# Nanobody variants against a Bacillaceae metal ABC transporter ATPase

The target was a metal ABC transporter ATPase from Bacillaceae, possibly a single domain of it.

Target sequence: MLHKVKELQLANRMKKVLKRHGIEIAHQIPGRIRLKSPVWRNNPQMVNPLIQQFKNETRIFSIEYTAETGSLLINYDHSPVDHVMQLEAWVEKIESVSFEGEKR

Starting nanobody, numbered sequentially along the chain: EVQLLESGGGEVQPGGSLRLSCAASGFTFSDSNMSWYRQAPGKQREWVSTIWASGSTEYAESVKGRFTISRDNAKNTLYLQMSSLRAEDTAVYYCATLQLIIGPDTIRLINYWGQGTLVTVKP

The two are predicted to dock like this:
Amino acid sequence: MLHKVKELQLANRMKKVLKRHGIEIAHQIPGRIRLKSPVWRNNPQMVNPLIQQFKNETRIFSIEYTAETGSLLINYDHSPVDHVMQLEAWVEKIESVSFEGEKR
Amino acid sequence: EVQLLESGGGEVQPGGSLRLSCAASGFTFSDSNMSWYRQAPGKQREWVSTIWASGSTEYAESVKGRFTISRDNAKNTLYLQMSSLRAEDTAVYYCATLQLIIGPDTIRLINYWGQGTLVTVKP
């Protein structure tokens, strides 16, 4: 209960960072986050390497890409006390991989 | 087709030891990272330990020094040696593996789970 204020502040910061790169948080509750981006729509070639960055993540229960909507649905273990920091690290990884092909 | 079957759970006194096993099939075991999770009554499932395909290991802080994860690639079997057991270790223990499934219009990273084995540490 006392952790909710800190978690909300960090989540809002993550929303701002993601918006700068065209990634929307479409839905979020503890343990479940849905991200959307127009550049992911019908683009599995871009998304496959992104998802593979997570194959060693011990706290991921699933990641599902839906091509039609350009969305990634992430279910994860939110029970550790540092799960908000872990979520931030995952979001930064998604951001980094999604925009590496745009650097010239 | 991924199948994971845990065994070795039971009742144990505080300070006791148990060895859990997980028989795996339906995927390339030696190329896969393998994990243990646990779920106590009324709590969410939590990560316990992972052993990577490389053989490297990692543990949750609550079990470091007491639990040892290992694998036998020839037998497609994952192990968890539990020592110095405590009441808070009482849980259903699950064997798990993250697998990448690539379809024509979808890509899924799915953590497959066994049915679990119950470990009860008596008060």

All structures and outcomes described here were computed, and none rests on a binding measurement.

## 1. D105G

The CDR3 edit D105G outperformed the starting nanobody in silico and became the working design. The aspartate had only grazed target Y65 and A67, whereas the glycine formed a backbone-to-backbone hydrogen bond with A67. Glycine's conformational freedom may have let the loop reach this partner. Elsewhere, binder L98 gained contact with target I60, and binder T106 lost its hydrogen bond to the backbone of target Y65.

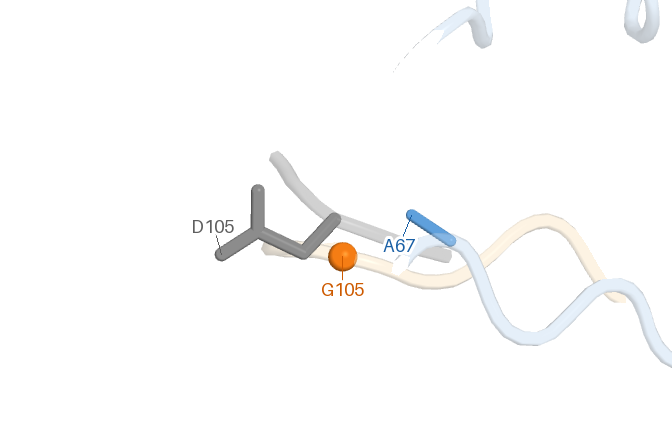
D105G beside target A67, with the old side chain in gray, the new residue in orange and the target in blue. Only one of the repeated predictions is pictured each time, with dashes for its possible hydrogen bonds; only those that persist from model to model count as bonds in the text.

## 2. T106L and L109M

Together, the CDR3 edits T106L and L109M ranked far lower than the working design. T106 had made little contact, but L109 had nestled against target I51, F54, K55 and I63, pairing its backbone with that of I63. The mutant could not be placed reliably on the target. Disturbance of this largely hydrophobic patch was a plausible cause, although neither edit could be blamed alone.

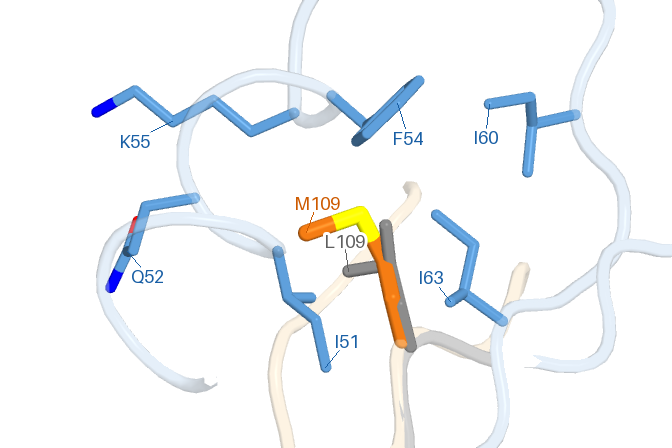
L109M among target I51, Q52, F54, K55, I60 and I63.

## 3. I107V

I107V, in CDR3, underperformed by a wide margin in silico. The isoleucine had lain against target P44, N48, I51 and Y65, with a main-chain hydrogen bond to Y65. Valine keeps the branched shape but is one carbon smaller. No dependable complex emerged, and the earlier contacts did not explain why so small an edit cost so much.

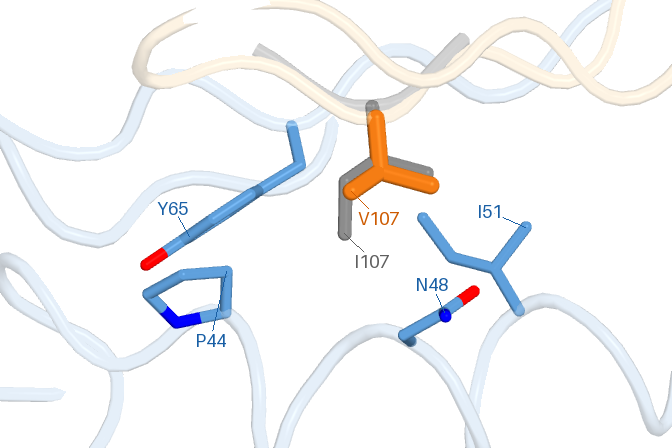
I107V with target P44, N48, I51 and Y65.

## 4. N33Y

The CDR1 mutant N33Y ranked lower than the working design. The asparagine had hydrogen-bonded to target N56, while the tyrosine mutant's position was uncertain. A bulky ring may have fitted poorly where a compact amide had served.

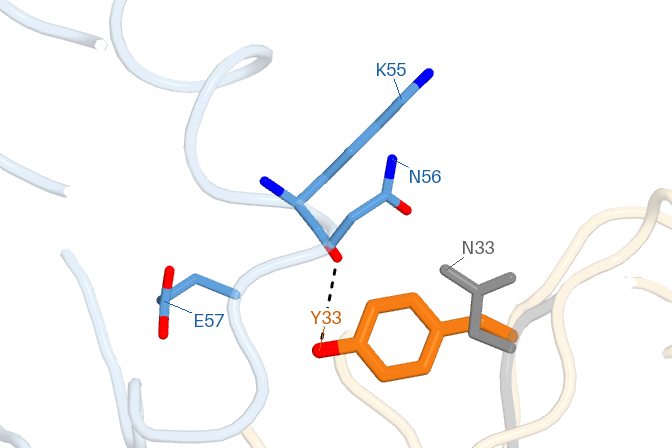
N33Y near target K55, N56 and E57.

## 5. L109S

With L109S, the nanobody ranked far lower, and its placement was unresolved. Serine is small and polar, so it probably could not cover the surface that leucine had occupied across target I51, F54, K55 and I63.

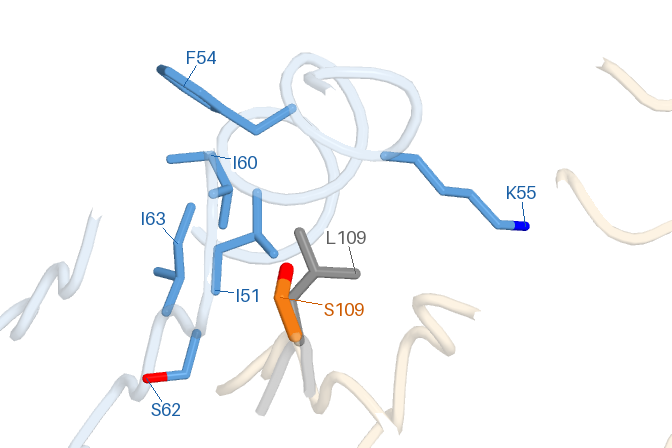
L109S laid onto the working design's pose, with target I51, F54, K55, I60, S62 and I63.

## 6. L100N and G105T

The CDR3 pair L100N and G105T greatly underperformed the working design in silico. L100 had rested against target Q52, and G105 had supplied the backbone bond to target A67. The mutant gave no trustworthy arrangement. Either lost nonpolar contact at binder position 100 or a more restricted backbone at 105 could have been responsible.

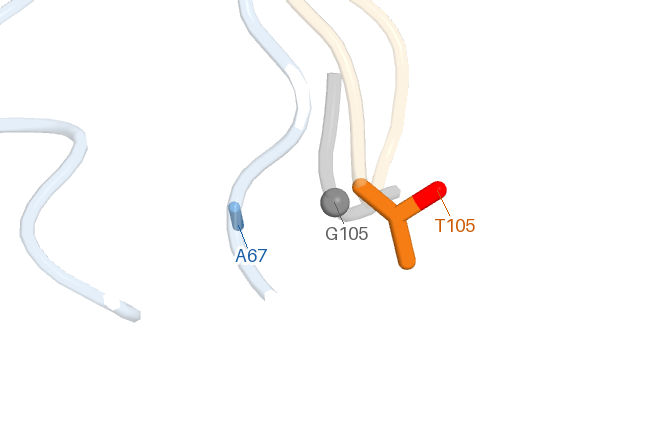
G105T next to target A67.

## 7. L109V

L109V ranked far lower and yielded no reliable complex. Valine is hydrophobic, but it is shorter than leucine and branches closer to the backbone. Nonpolar character alone thus seemed insufficient for the patch around target I51, F54 and I63.

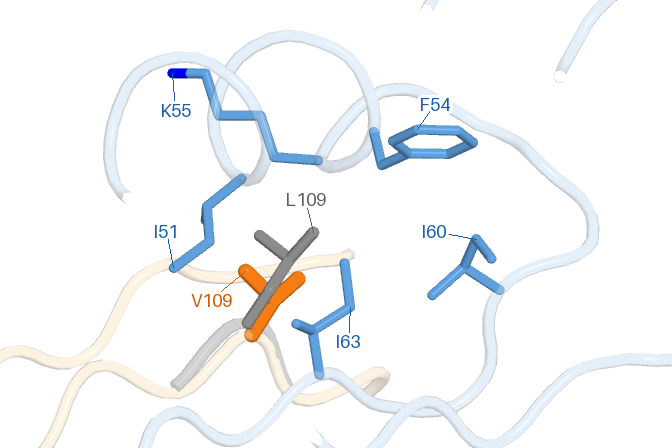
L109V facing target I51, F54, K55, I60 and I63.

## 8. N111S

The CDR3 edit N111S ranked higher and joined D105G in the working design. Serine kept the asparagine's packing and backbone pairing with target F61, and added a hydrogen bond to that residue's backbone. Its short side chain apparently held a hydroxyl at a suitable distance from the target strand. Binder N33 also gained a bond to the backbone of target K55, while binder L98 lost contact with target I60.

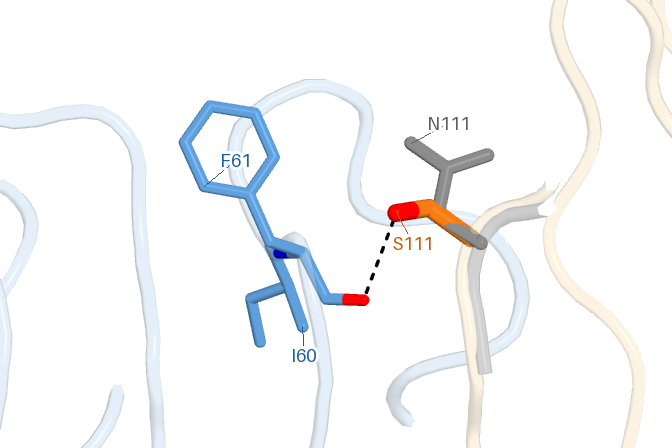
N111S alongside target I60 and F61.

## 9. L109I

In silico, L109I heavily underperformed the updated working design. Leucine's contacts with target I51, F54, K55 and I63 gave way to an uncertain placement. Since isoleucine matches leucine in size and differs in branching, the site appeared to select for shape.

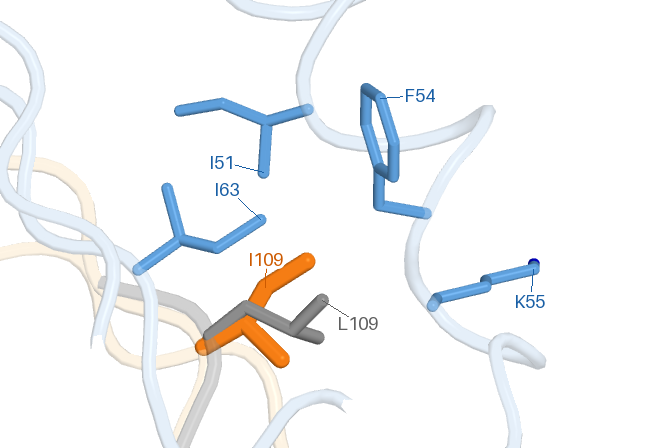
L109I with target I51, F54, K55 and I63.

## 10. W52V and L100A

Combining W52V in CDR2 with L100A in CDR3 gave a mutant that ranked far lower. W52 had leaned on target N56, whereas L100 by this stage only skimmed target N48, I51 and Q52. No credible complex was obtained. Both edits removed nonpolar bulk, and their effects could not be separated.

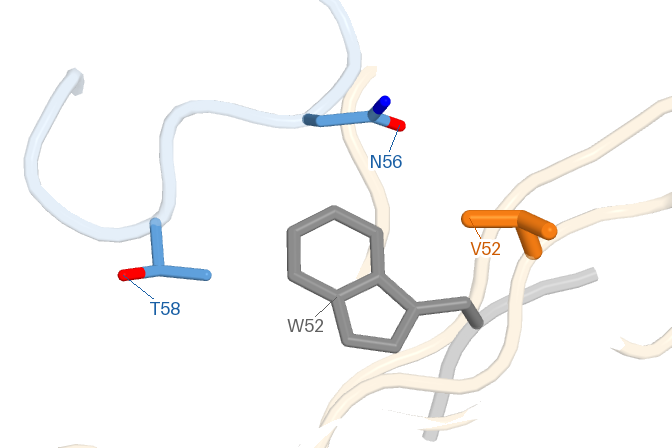
W52V near target N56 and T58.

## 11. I107V

Made in the background containing S111, I107V ranked about level with the working design and was not retained. Valine still touched target N48 and I51, but lost contact with P44 and Y65, including the backbone bond. New contacts may have compensated: binder Y37, L98 and I110 met target F61, K55 and E64, respectively. The contrast with mutant 3 suggested that an edit's predicted cost can depend on the surrounding sequence.

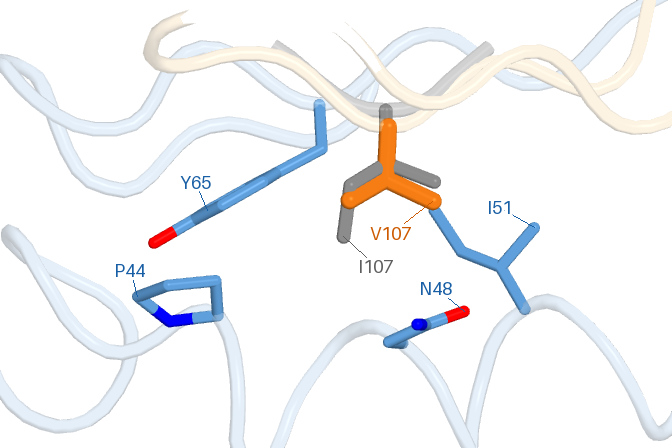
I107V amid target P44, N48, I51 and Y65.

## 12. W52F

W52F outperformed the working design in silico and was carried forward. Phenylalanine preserved tryptophan's contact with target N56, and binder framework residue Y37 gained contact with target F61. A smaller aromatic ring evidently sufficed, though the unchanged local contact did not explain its advantage.

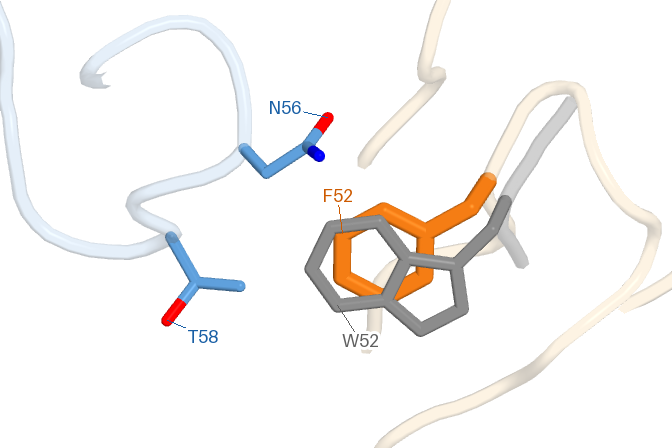
W52F beside target N56 and T58.

## 13. L98V and T106L

The mutant carrying L98V and T106L, both in CDR3, ranked far lower. L98 had made only glancing contact with target F54, K55, E57, I60 and F61, while T106 was again bonded to the backbone of target Y65. The new complex could not be modelled with confidence. Leucine lacks threonine's hydroxyl, which may have mattered, but neither this mutant nor mutant 2 isolated T106L.

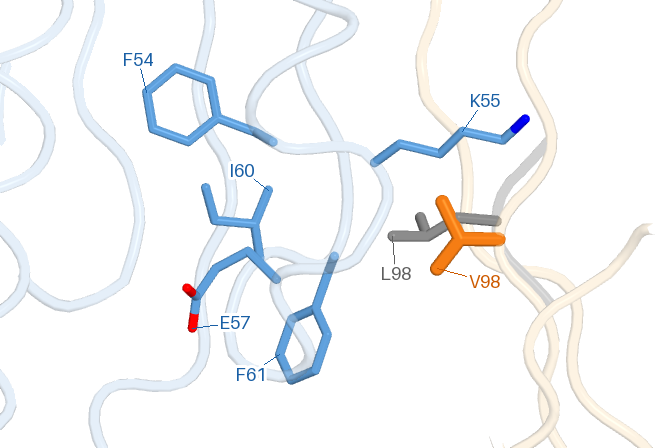
L98V among target F54, K55, E57, I60 and F61.

## 14. R108H

R108H, in CDR3, underperformed in silico. Both side chains lay against target E64, but histidine is mostly uncharged at neutral pH and may have complemented the glutamate less well. Binder I107 also lost contact with target P44. The lower rank came despite a hydrogen bond from binder Q44 to target H78 and added contacts of binder F52 and L98 with target T58 and K55, respectively.

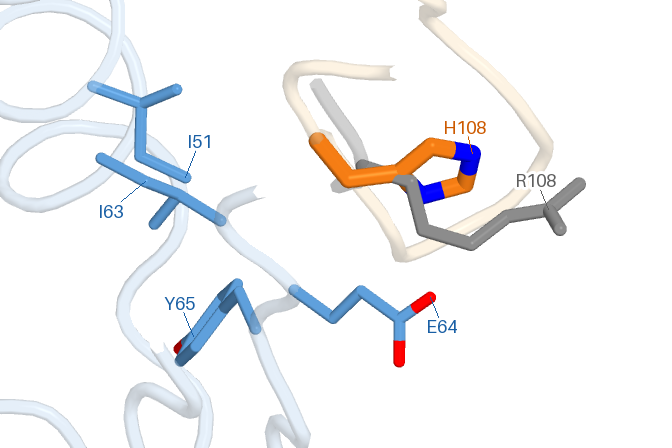
R108H with target I51, I63, E64 and Y65.

## 15. I107K

I107K ranked far lower than the working design, with no well-defined placement on the target. It put a long, charged side chain where isoleucine had met target P44, N48, I51 and Y65. That mostly nonpolar surface probably offered little compensation for stripping water from lysine.

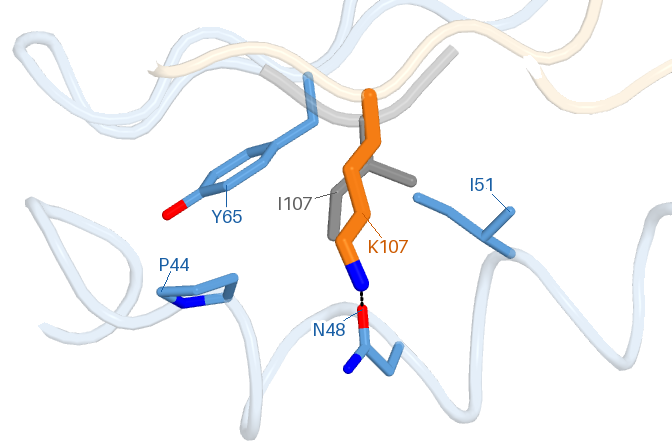
I107K facing target P44, N48, I51 and Y65.

## 16. N33D

The edit N33D underperformed severely in silico. Asparagine had hydrogen-bonded to target N56 and the backbone of K55, whereas aspartate merely brushed both. The two side chains are similar in shape, but charged aspartate cannot donate a hydrogen bond, which pointed to a need for a donor here.

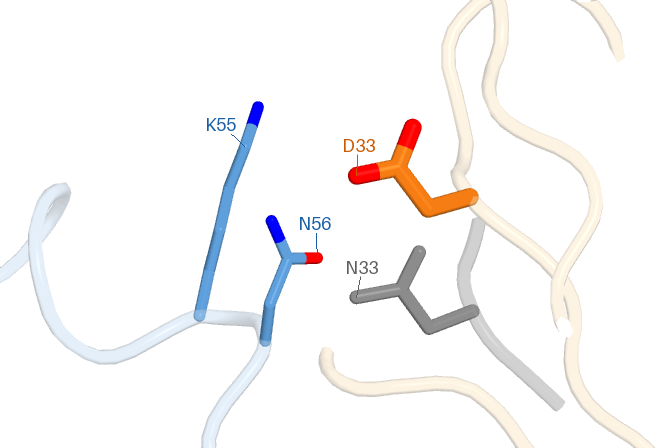
N33D next to target K55 and N56.

## 17. N33Q and G103E

N33Q with G103E ranked higher, and both edits were kept. Glutamine retained the bond to the backbone of target K55 and exchanged the N56 bond for one to the backbone of E57, plausibly through its longer reach. Binder position 103, in CDR3, had no persistent target contact before or after. The contacts therefore hinted at N33Q, although it was not tested alone.

Elsewhere, binder F52 gained contact with target E57 and T58, and the backbone of binder W47 bonded to target D77. Binder Y37 lost its bond to the backbone of target T58.

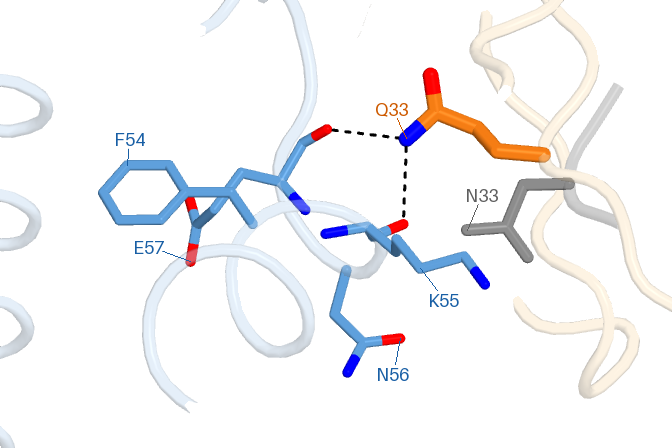
N33Q near target F54, K55, N56 and E57.

## The final design

The best design overall carried N33Q, W52F, G103E, D105G and N111S. It ranked far higher than the starting nanobody, and its interface was predicted with moderate confidence.

Final sequence: EVQLLESGGGEVQPGGSLRLSCAASGFTFSDSQMSWYRQAPGKQREWVSTIFASGSTEYAESVKGRFTISRDNAKNTLYLQMSSLRAEDTAVYYCATLQLIIEPGTIRLISYWGQGTLVTVKP

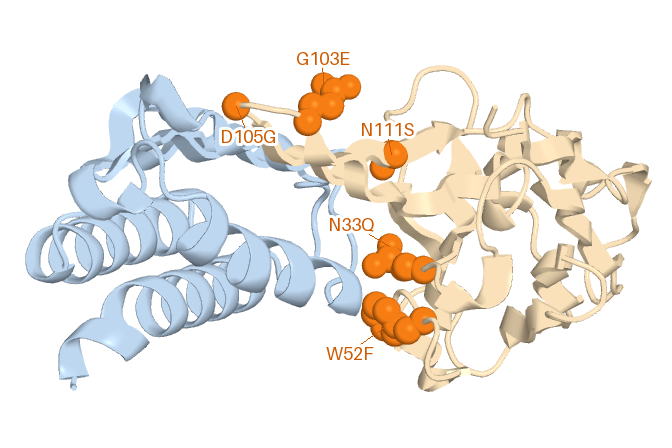
The final complex, with the target in pale blue, the binder in pale orange and the side chains that differ from the start as orange spheres.

## What the predictions favored

The modelled interface centered on CDR3, where binder residues 105, 107, 109 and 111 paired their backbones with target A67, Y65, I63 and F61, respectively. The predictions favored small residues at the ends of this stretch, glycine at 105 and serine at 111, and hydrophobic ones at 107 and 109. Leucine at 109 was the clearest preference. Isoleucine was the safer choice at 107, where valine was tolerated in only one of two backgrounds. Arginine at 108 was preferred to histidine opposite target E64.

Outside CDR3, the predictions favored an amide donor at binder position 33, facing target K55 to E57, and phenylalanine at binder position 52, against target N56 to T58. The binder framework completed the surface, with Y37 and W113 on target F61 and W47 on target T58 and R59.

The binder residues to avoid, by these predictions, were serine, valine or isoleucine at 109, lysine at 107, and aspartate or tyrosine at 33. W52V, L98V, L100N, L100A, G105T, T106L and L109M also warranted caution, although each was tested only as part of a pair.